# Mutational analysis of a minibinder against a Trm10 methyltransferase domain

Target, the TRM10-type domain of Eremothecium gossypii tRNA (guanine(9)-N1)-methyltransferase: TPRVNVNQKDSGIKVIIDCAFDELMNEKEIVSLSTQITRAYSANKRENHFADVKVTSFNKRLKERFDCGLKGANYDAWKHFEFTDESALPTTNAVYLTADTDETLETLEPGTTYIVGGIVDKNRHKALCYNKAKELGIPTRRLPIGEYIKLCGRKVLTTTHVIQIMLRYFDNHDWKEAFESVLPARKLAE

Starting minibinder, 65 residues: DEDLYRAMLDIFDTIDPTPEEDRRLERLLRRARNTTDPDEAEEIFDEFLDFYLSIGERLGLGSYR

The predicted pose of the binder on its target:
Amino acid sequence: TPRVNVNQKDSGIKVIIDCAFDELMNEKEIVSLSTQITRAYSANKRENHFADVKVTSFNKRLKERFDCGLKGANYDAWKHFEFTDESALPTTNAVYLTADTDETLETLEPGTTYIVGGIVDKNRHKALCYNKAKELGIPTRRLPIGEYIKLCGRKVLTTTHVIQIMLRYFDNHDWKEAFESVLPARKLAE
Amino acid sequence: DEDLYRAMLDIFDTIDPTPEEDRRLERLLRRARNTTDPDEAEEIFDEFLDFYLSIGERLGLGSYR
Repeated sequence: TPRVNVNQKDSGIKVIIDCAFDELMNEKEIVSLSTQITRAYSANKRENHFADVKVTSFNKRLKERFDCGLKGANYDAWKHFEFTDESALPTTNAVYLTADTDETLETLEPGTTYIVGGIVDKNRHKALCYNKAKELGIPTRRLPIGEYIKLCGRKVLTTTHVIQIMLRYFDNHDWKEAFESVLPARKLAE
Repeated sequence: DEDLYRAMLDIFDTIDPTPEEDRRLERLLRRARNTTDPDEAEEIFDEFLDFYLSIGERLGLGSYR
């Protein structure tokens, strides 16, 4: 399997992983988040399409994890994948993705920024991302998972899943195929 | 590749695997330690990351909410 897909097309979307929740996570959850981000980069360089990804609020223990525990990853050199300690989020041409809204995402639109919460907390902080988006005046949408497939088991998705699904959508603009190709078989079957 | 091996161990120390998962980890760790090919090392790491994240899903460690 190629490590980098040299024939990638630009999806035209931007993705922000909003990591402003460091203090809400324990050490194991920080490691999980950093690992999800690392695998998302692997997807962004191997899929047929790439997004321009930015990790914001990149400071504190998450940054320490990348600097010390994942030193060999050389994240400063990652293409189409940036890290910044700035916390500002766009409020125009932006959508905060969250499961806590009834409004579904119909399509992904080039020129739009899609924000994913960078938090792993086993849902201890209810409606966290939804409430943040509302406070900032950023529209929210949820992935249309239930509209196209029946999830089995735990209804938990990683940052990696979300980004892979969005990239796969551009292959044929088909949410069902994107969900089915990314999600593990046990989540799709009963 | 000693750096890869250490990174994988450090990541995996954060979860409690089943005995079957632990055996699969041991196989991945041996491959990681023994490889001298950078392309193979990256493939092993991707396999490990997918494996680690699948365990995390079983344990409820997701970020989309």

The binder's first and third helices lay against a target helix bearing Val31, Thr35 and Arg39. Its C-terminal loop reached further, placing binder Tyr64 among the target's Leu97, Leu143, Leu157 and Val162.

All structures and binding effects described here were predicted from computer models rather than measured. Each mutant was made from, and compared with, the best design so far, termed the baseline. Throughout, mutated residues belong to the binder and their contact partners to the target.

## Helix 3 and the basic residues facing it

Leu59Glu replaced a leucine at the end of helix 3 that only grazed Lys122 and Arg154. The modelled interface improved, and the mutant became the baseline. Glu59 formed a backbone hydrogen bond to Lys122. An acid may have suited these basic surroundings, although a backbone contact says little about the side chain.

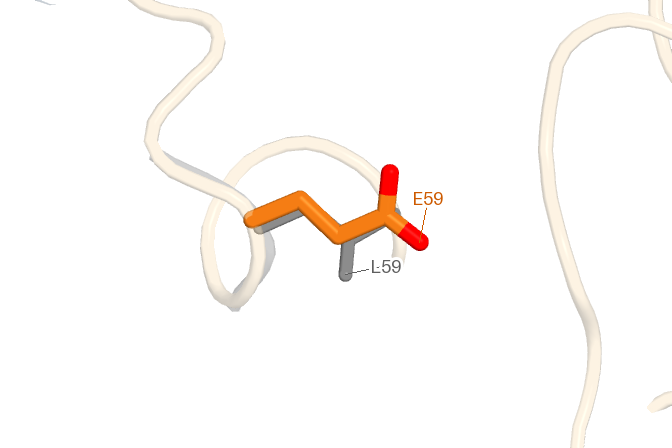
Leu59Glu, with no target residue near enough to draw; close-ups show old side chains in gray, new ones in orange and target residues in blue. These views use one predicted model apiece and draw its polar contacts as dashes; only those that persist from model to model count as bonds in the text.

In Glu43Arg/Asp50Asn/Arg58Tyr/Arg65Asp, the original residues had respectively brushed Thr1, formed a salt bridge with Arg39, and made backbone hydrogen bonds to Arg154 and Ala99. Computed binding fell sharply, and the mutant was discarded. No reliable binding arrangement emerged. Losing acids opposite a basic surface may have contributed, as may reversing the terminal charge near target Asp121.

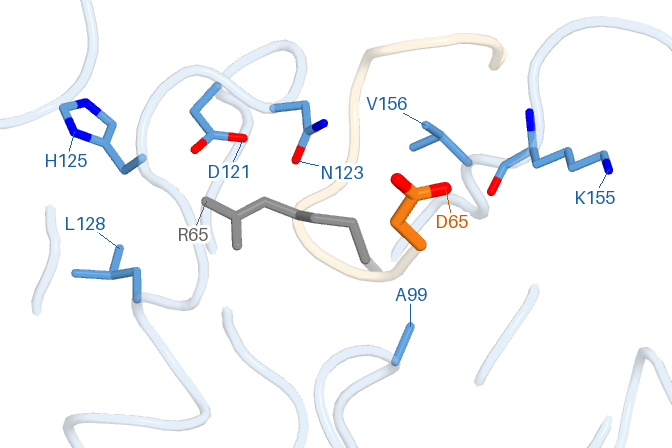
Arg65Asp, shown with target residues including Ala99, Asp121, Asn123 and His125.

Asp13Glu/Asp46Ile changed one aspartate without a steady partner and another that formed salt bridges with Arg39 and Arg46. Computed binding went up, and both mutations were kept. Glu13 still lacked a stable contact, whereas Ile46 packed against Arg39, Ser42 and Arg46. The isoleucine was the likelier cause, since the carbon chains of arginines offer a nonpolar surface.

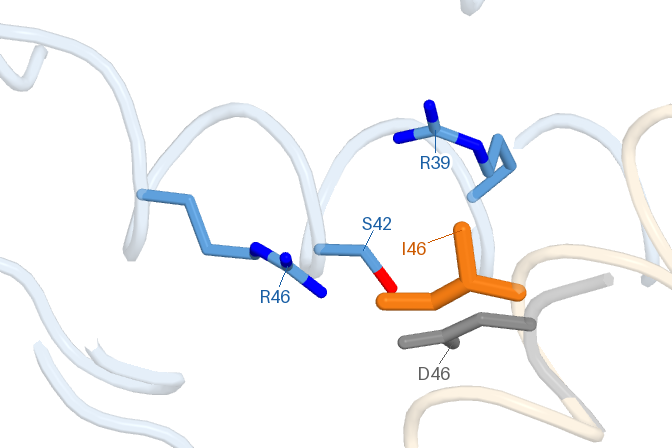
Asp46Ile beside target Arg39, Ser42 and Arg46.

Glu59Leu restored the original leucine in place of a glutamate that now formed a salt bridge with Lys28. The modelled interface was essentially unchanged, so the baseline retained Glu59. Leucine only skimmed Lys28, Lys122 and Arg154. The salt bridge appeared dispensable, and the earlier advantage of glutamate may have depended on the surrounding sequence.

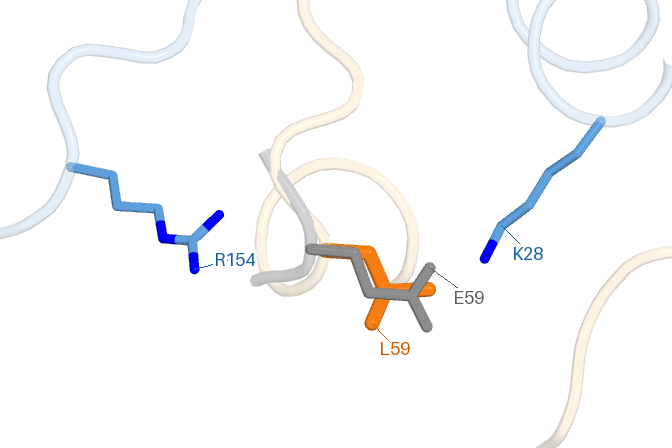
Glu59Leu with target Lys28 and Arg154.

## The C-terminal loop and accompanying helical positions

Ala7Val/Asp50Thr/Tyr52Phe/Leu61Met touched both contacting helices and the loop. Ala7 had barely reached Gly69 and Leu70, Asp50 paired with Arg39, Tyr52 hydrogen-bonded to the Ser32 backbone, and Leu61 rested on Val120 and Lys122. Computed binding held level, and none of the mutations was adopted. Val7 packed on Leu70 and Met61 added Glu29, but Thr50 reduced the salt bridge to a hydrogen bond and Phe52 lost Ser32. Gains and losses may have cancelled.

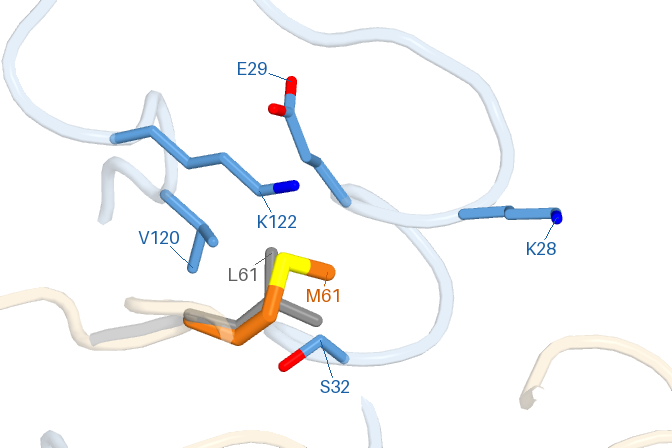
Leu61Met among target Lys28, Glu29, Ser32, Val120 and Lys122.

Ser54Asp/Leu61Tyr altered the same leucine, together with a serine at the edge of contact with Arg186. The modelled interface improved, giving a new baseline. Asp54 formed a salt bridge and a backbone hydrogen bond with Arg186. Tyr61 kept the leucine's contacts, and its broad ring also covered Lys28, Glu29 and Ser32. Either charge pairing or wider packing could have accounted for the gain.

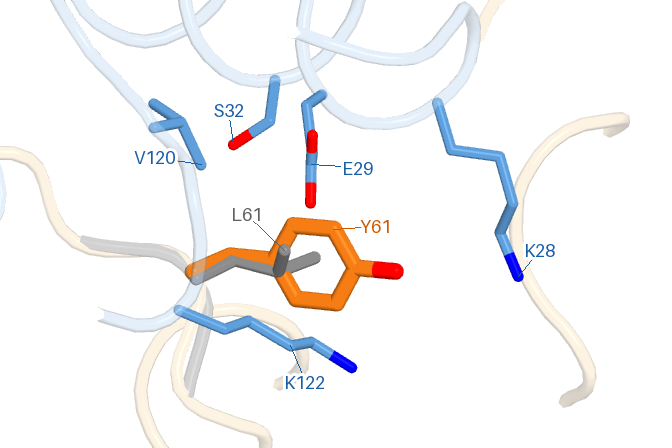
Leu61Tyr among target Lys28, Glu29, Ser32, Val120 and Lys122.

Asp10Glu/Glu59Phe/Ser63Leu/Tyr64Phe extended further along the loop. Asp10 had paired with target Arg65, Glu59 lay loosely near Lys122 and Arg154, Ser63 hydrogen-bonded to Gln36 and Thr159, and Tyr64 bonded to the Leu143 backbone from its hydrophobic pocket. The modelled interface deteriorated severely, and the baseline stood. Glu10 kept the salt bridge and Phe59 made a backbone bond to Lys122. Leu63 and Phe64, however, lacked hydroxyl groups and lost the bonds to Gln36, Thr159 and Leu143, plausibly loosening the loop.

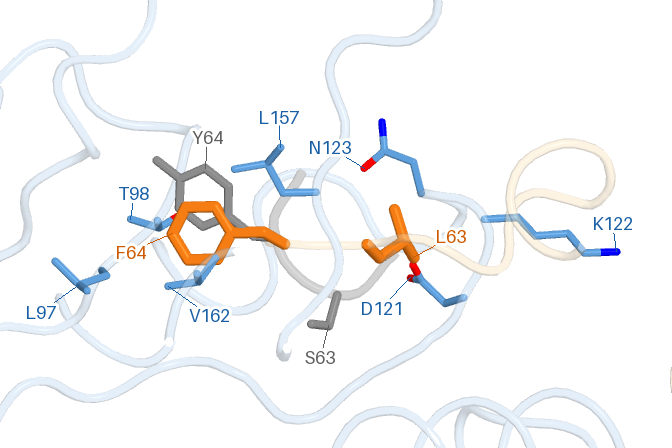
Tyr64Phe and Ser63Leu, with target residues including Leu97, Thr98, Leu157 and Val162.

## The middle of helix 3

Leu49Phe/Glu59Asp exchanged a leucine packed against Thr38 and Arg39 and shortened the glutamate near Lys122 and Arg154. Computed binding dropped steeply, so neither mutation was retained. Asp59 remained peripheral. Phe49 added Thr35, but binder Ile46 lost its packing on Arg39 and Ser42. The rigid ring may have displaced the helix, though aspartate, which favors helices less than glutamate, could have shared responsibility.

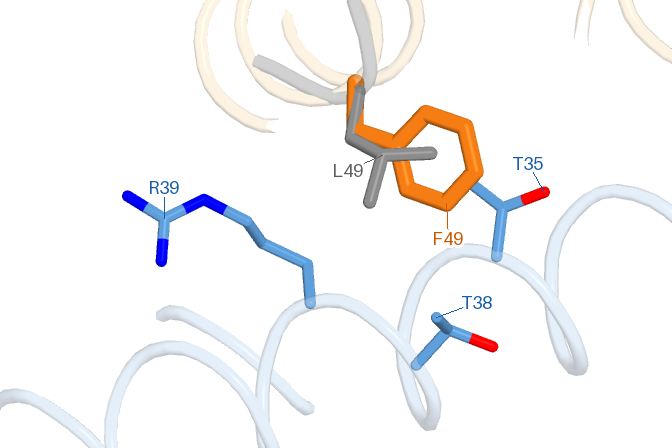
Leu49Phe against target Thr35, Thr38 and Arg39.

Leu49Met changed only that leucine on Thr38 and Arg39. Computed binding rose, and methionine entered the baseline. Met49 also reached Thr35, and binder Tyr52 recovered its hydrogen bond to the Ser32 backbone. Because phenylalanine had touched the same residues, the benefit probably lay in how a flexible, unbranched chain fitted between the helices.

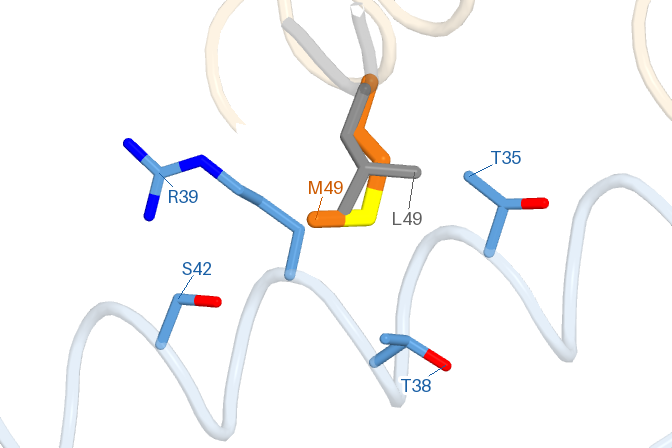
Leu49Met against target Thr35, Thr38, Arg39 and Ser42.

## Helix 1 and the far end of helix 3

In Ala7Leu/Asp10Glu/Gly56Ala/Glu57Met, Ala7 and Asp10 had only glancing contacts around target Arg65 and Gly69, and Gly56 had no steady partner. Glu57 formed salt bridges with Arg186 and Lys187. The modelled interface improved, and the whole set was carried forward. Leu7 packed on Leu70, Glu10 paired with target Arg65, and Ala56 brushed Ser32. Met57 lay across Val156, Leu157, His161, Pro184 and Lys187. Nonpolar packing there may have outweighed the lost salt bridges, and alanine may have steadied the helix, but no contribution was isolated.

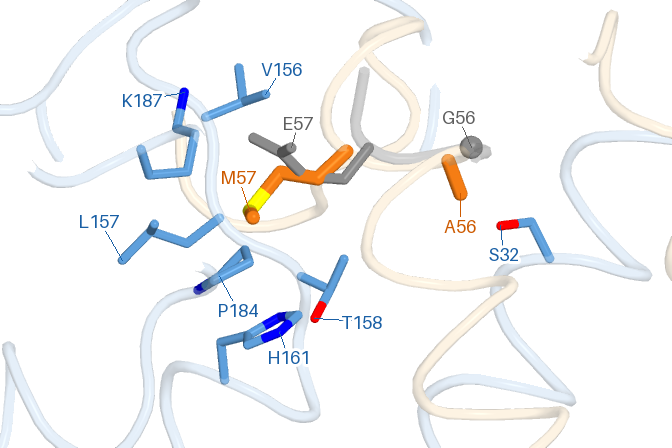
Glu57Met and Gly56Ala, with target residues including Ser32, Val156, Leu157, His161 and Pro184.

Ile11Phe enlarged a helix 1 residue that rested on Thr35. Computed binding went down markedly, and isoleucine was kept. Phe11 touched Val31 and Leu70 as well as Thr35, so the contacts alone did not explain the decline. The ring may have been too bulky for the space.

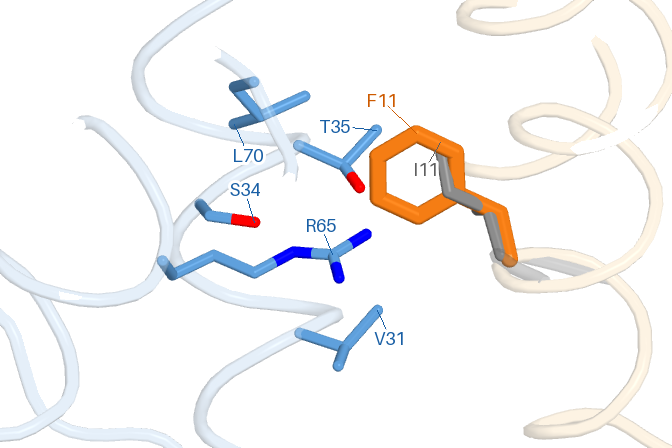
Ile11Phe with target Val31, Ser34, Thr35, Arg65 and Leu70.

Glu13Ala trimmed a side chain that scarcely met Lys28. The modelled interface showed no appreciable change, and the baseline kept Glu13. Alanine was equally marginal to Lys28, suggesting that this position contributed little.

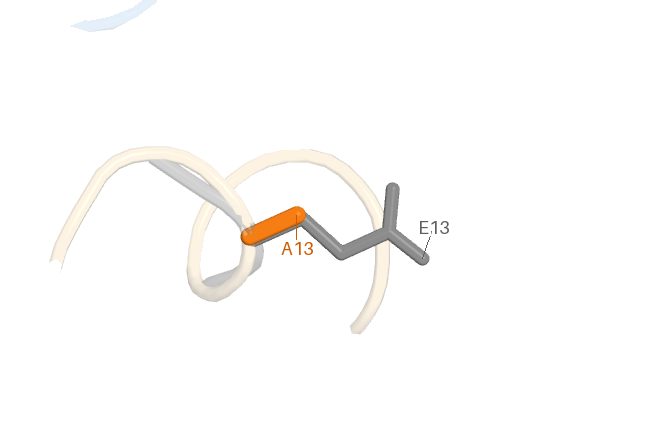
Glu13Ala, with no target residue near enough to draw.

## Helix 3 and its turn into the loop

Glu43Ala/Arg58Leu/Glu59Pro/Gly60Asp fell mostly at the turn. Glu43 had formed a salt bridge with Arg46, Arg58 packed on Arg186 and bonded through its backbone to Arg154, and Glu59 and Gly60 skirted Lys122 and Arg154. The modelled interface deteriorated drastically, and the mutant was set aside. Its placement was too uncertain to assign contacts. Introducing proline and removing a flexible glycine could have distorted the path into the loop.

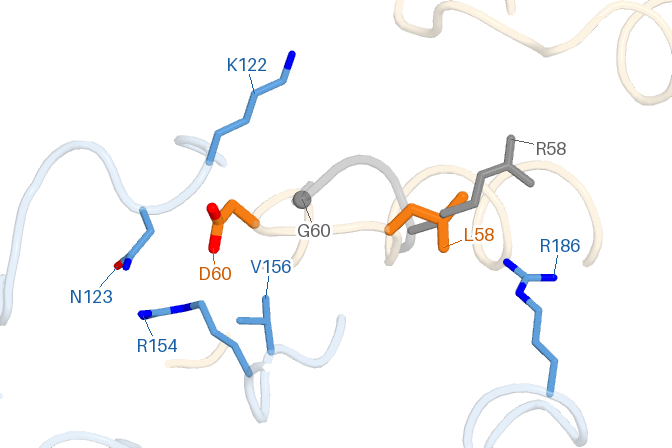
Gly60Asp and Arg58Leu, with target Lys122, Asn123, Arg154, Val156 and Arg186.

Met8Ile/Leu25Tyr/Ile46Val/Met57Ala altered two residues without steady target contacts, along with Ile46 on Arg39, Ser42 and Arg46, and Met57 on the patch around His161. Computed binding declined, leaving the baseline in place. Ile8 and Tyr25 stayed out of contact, Val46 packed only on Arg39, and Ala57 hardly reached its patch. The smaller side chains probably left both surfaces less well covered.

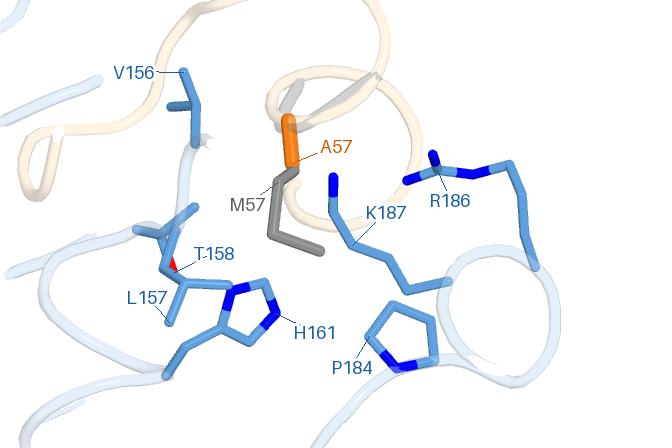
Met57Ala, with target residues including Val156, Leu157, His161, Pro184 and Lys187.

Ile46Asp returned the starting aspartate to the position packed against Arg39, Ser42 and Arg46. Computed binding fell heavily, and Ile46 was retained. Aspartate restored salt bridges with both arginines, but the packing disappeared, as did the salt bridges from binder Glu42 to Lys45 and binder Glu43 to Arg46. This isolated reversal supported isoleucine as the source of the earlier gain, and suggested that nonpolar cover mattered more here than charge pairing.

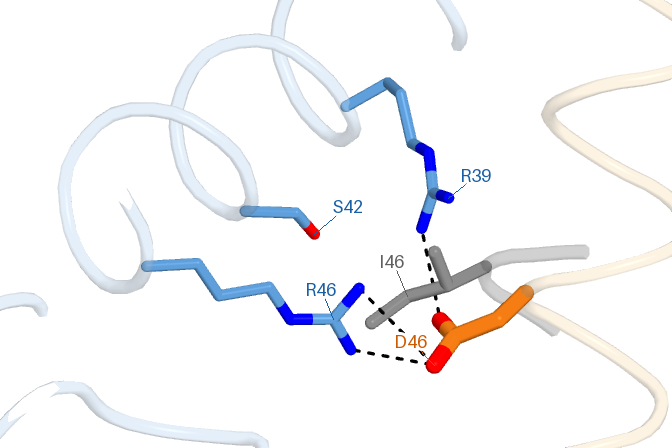
Ile46Asp beside target Arg39, Ser42 and Arg46.

Glu43Tyr/Arg58Ile/Gly62Phe/Tyr64Val replaced the glutamate paired with Arg46, the arginine touching Arg154 and Arg186, a glycine lightly contacting Val120 and Val156, and the pocket tyrosine. The modelled interface deteriorated greatly, and the mutant was rejected. Tyr43 met Thr1, Ile58 kept only Arg186, and Phe62 packed on Val156. Val64 lay against Ile119 and Cys129, having lost the pocket and the backbone pairing with Leu157. Displacement of the loop was a likely cause.

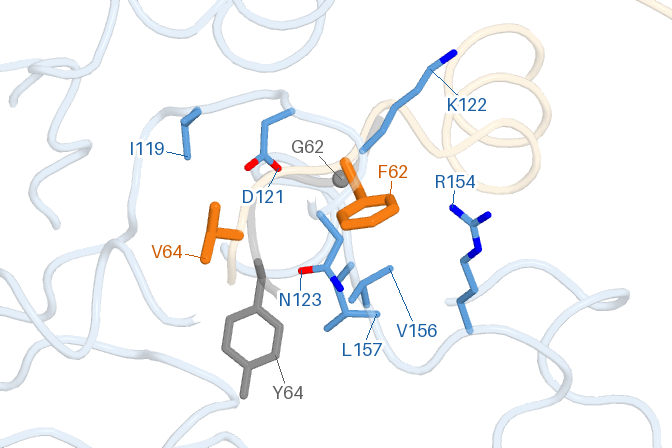
Tyr64Val and Gly62Phe, with target residues including Ile119, Lys122, Val156 and Leu157.

## Requirements of the target surface

The best design was the baseline established by Ala7Leu/Asp10Glu/Gly56Ala/Glu57Met, which also carried Asp13Glu/Asp46Ile/Leu49Met/Ser54Asp/Leu59Glu/Leu61Tyr. Its modelled interface was confidently placed and much improved over the start.

Final sequence: DEDLYRLMLEIFETIDPTPEEDRRLERLLRRARNTTDPDEAEEIFIEFMDFYLDIAMREGYGSYR

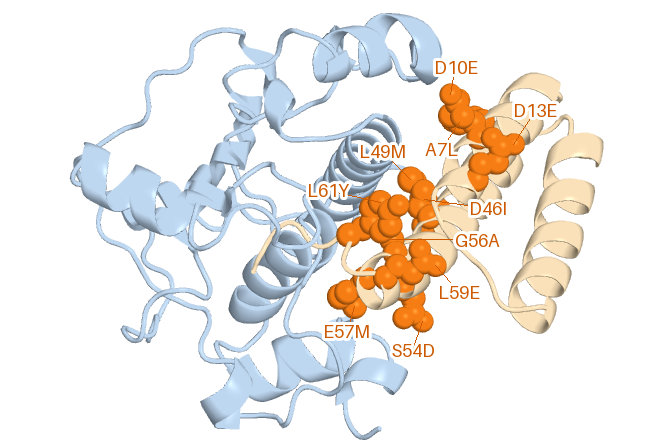
The final complex, with the target in pale blue, the binder in pale orange and side chains differing from the start as orange spheres.

The predictions favored well-fitted nonpolar side chains against the target helix spanning Thr35 to Arg46. The clearest evidence supported binder Ile46, Met49 and Ile11. Combined mutants also favored binder Met57 over the target's His161 patch, Tyr61 between Lys28 and Lys122, and Leu7 on Leu70. Acids around this core, at binder positions 10, 42, 43, 50 and 54, paired with the target's basic residues.

In the loop, the predictions favored keeping binder Ser63 for its hydrogen bonds to target Thr159 and Tyr64 for the pocket by Leu143, although neither was tested alone. Binder position 13 tolerated alanine, and position 59 leucine. The choices to avoid were aspartate at 46 and phenylalanine at 11 and, less certainly, phenylalanine at 49, small residues at 57, proline at 59 and replacement of the loop glycines.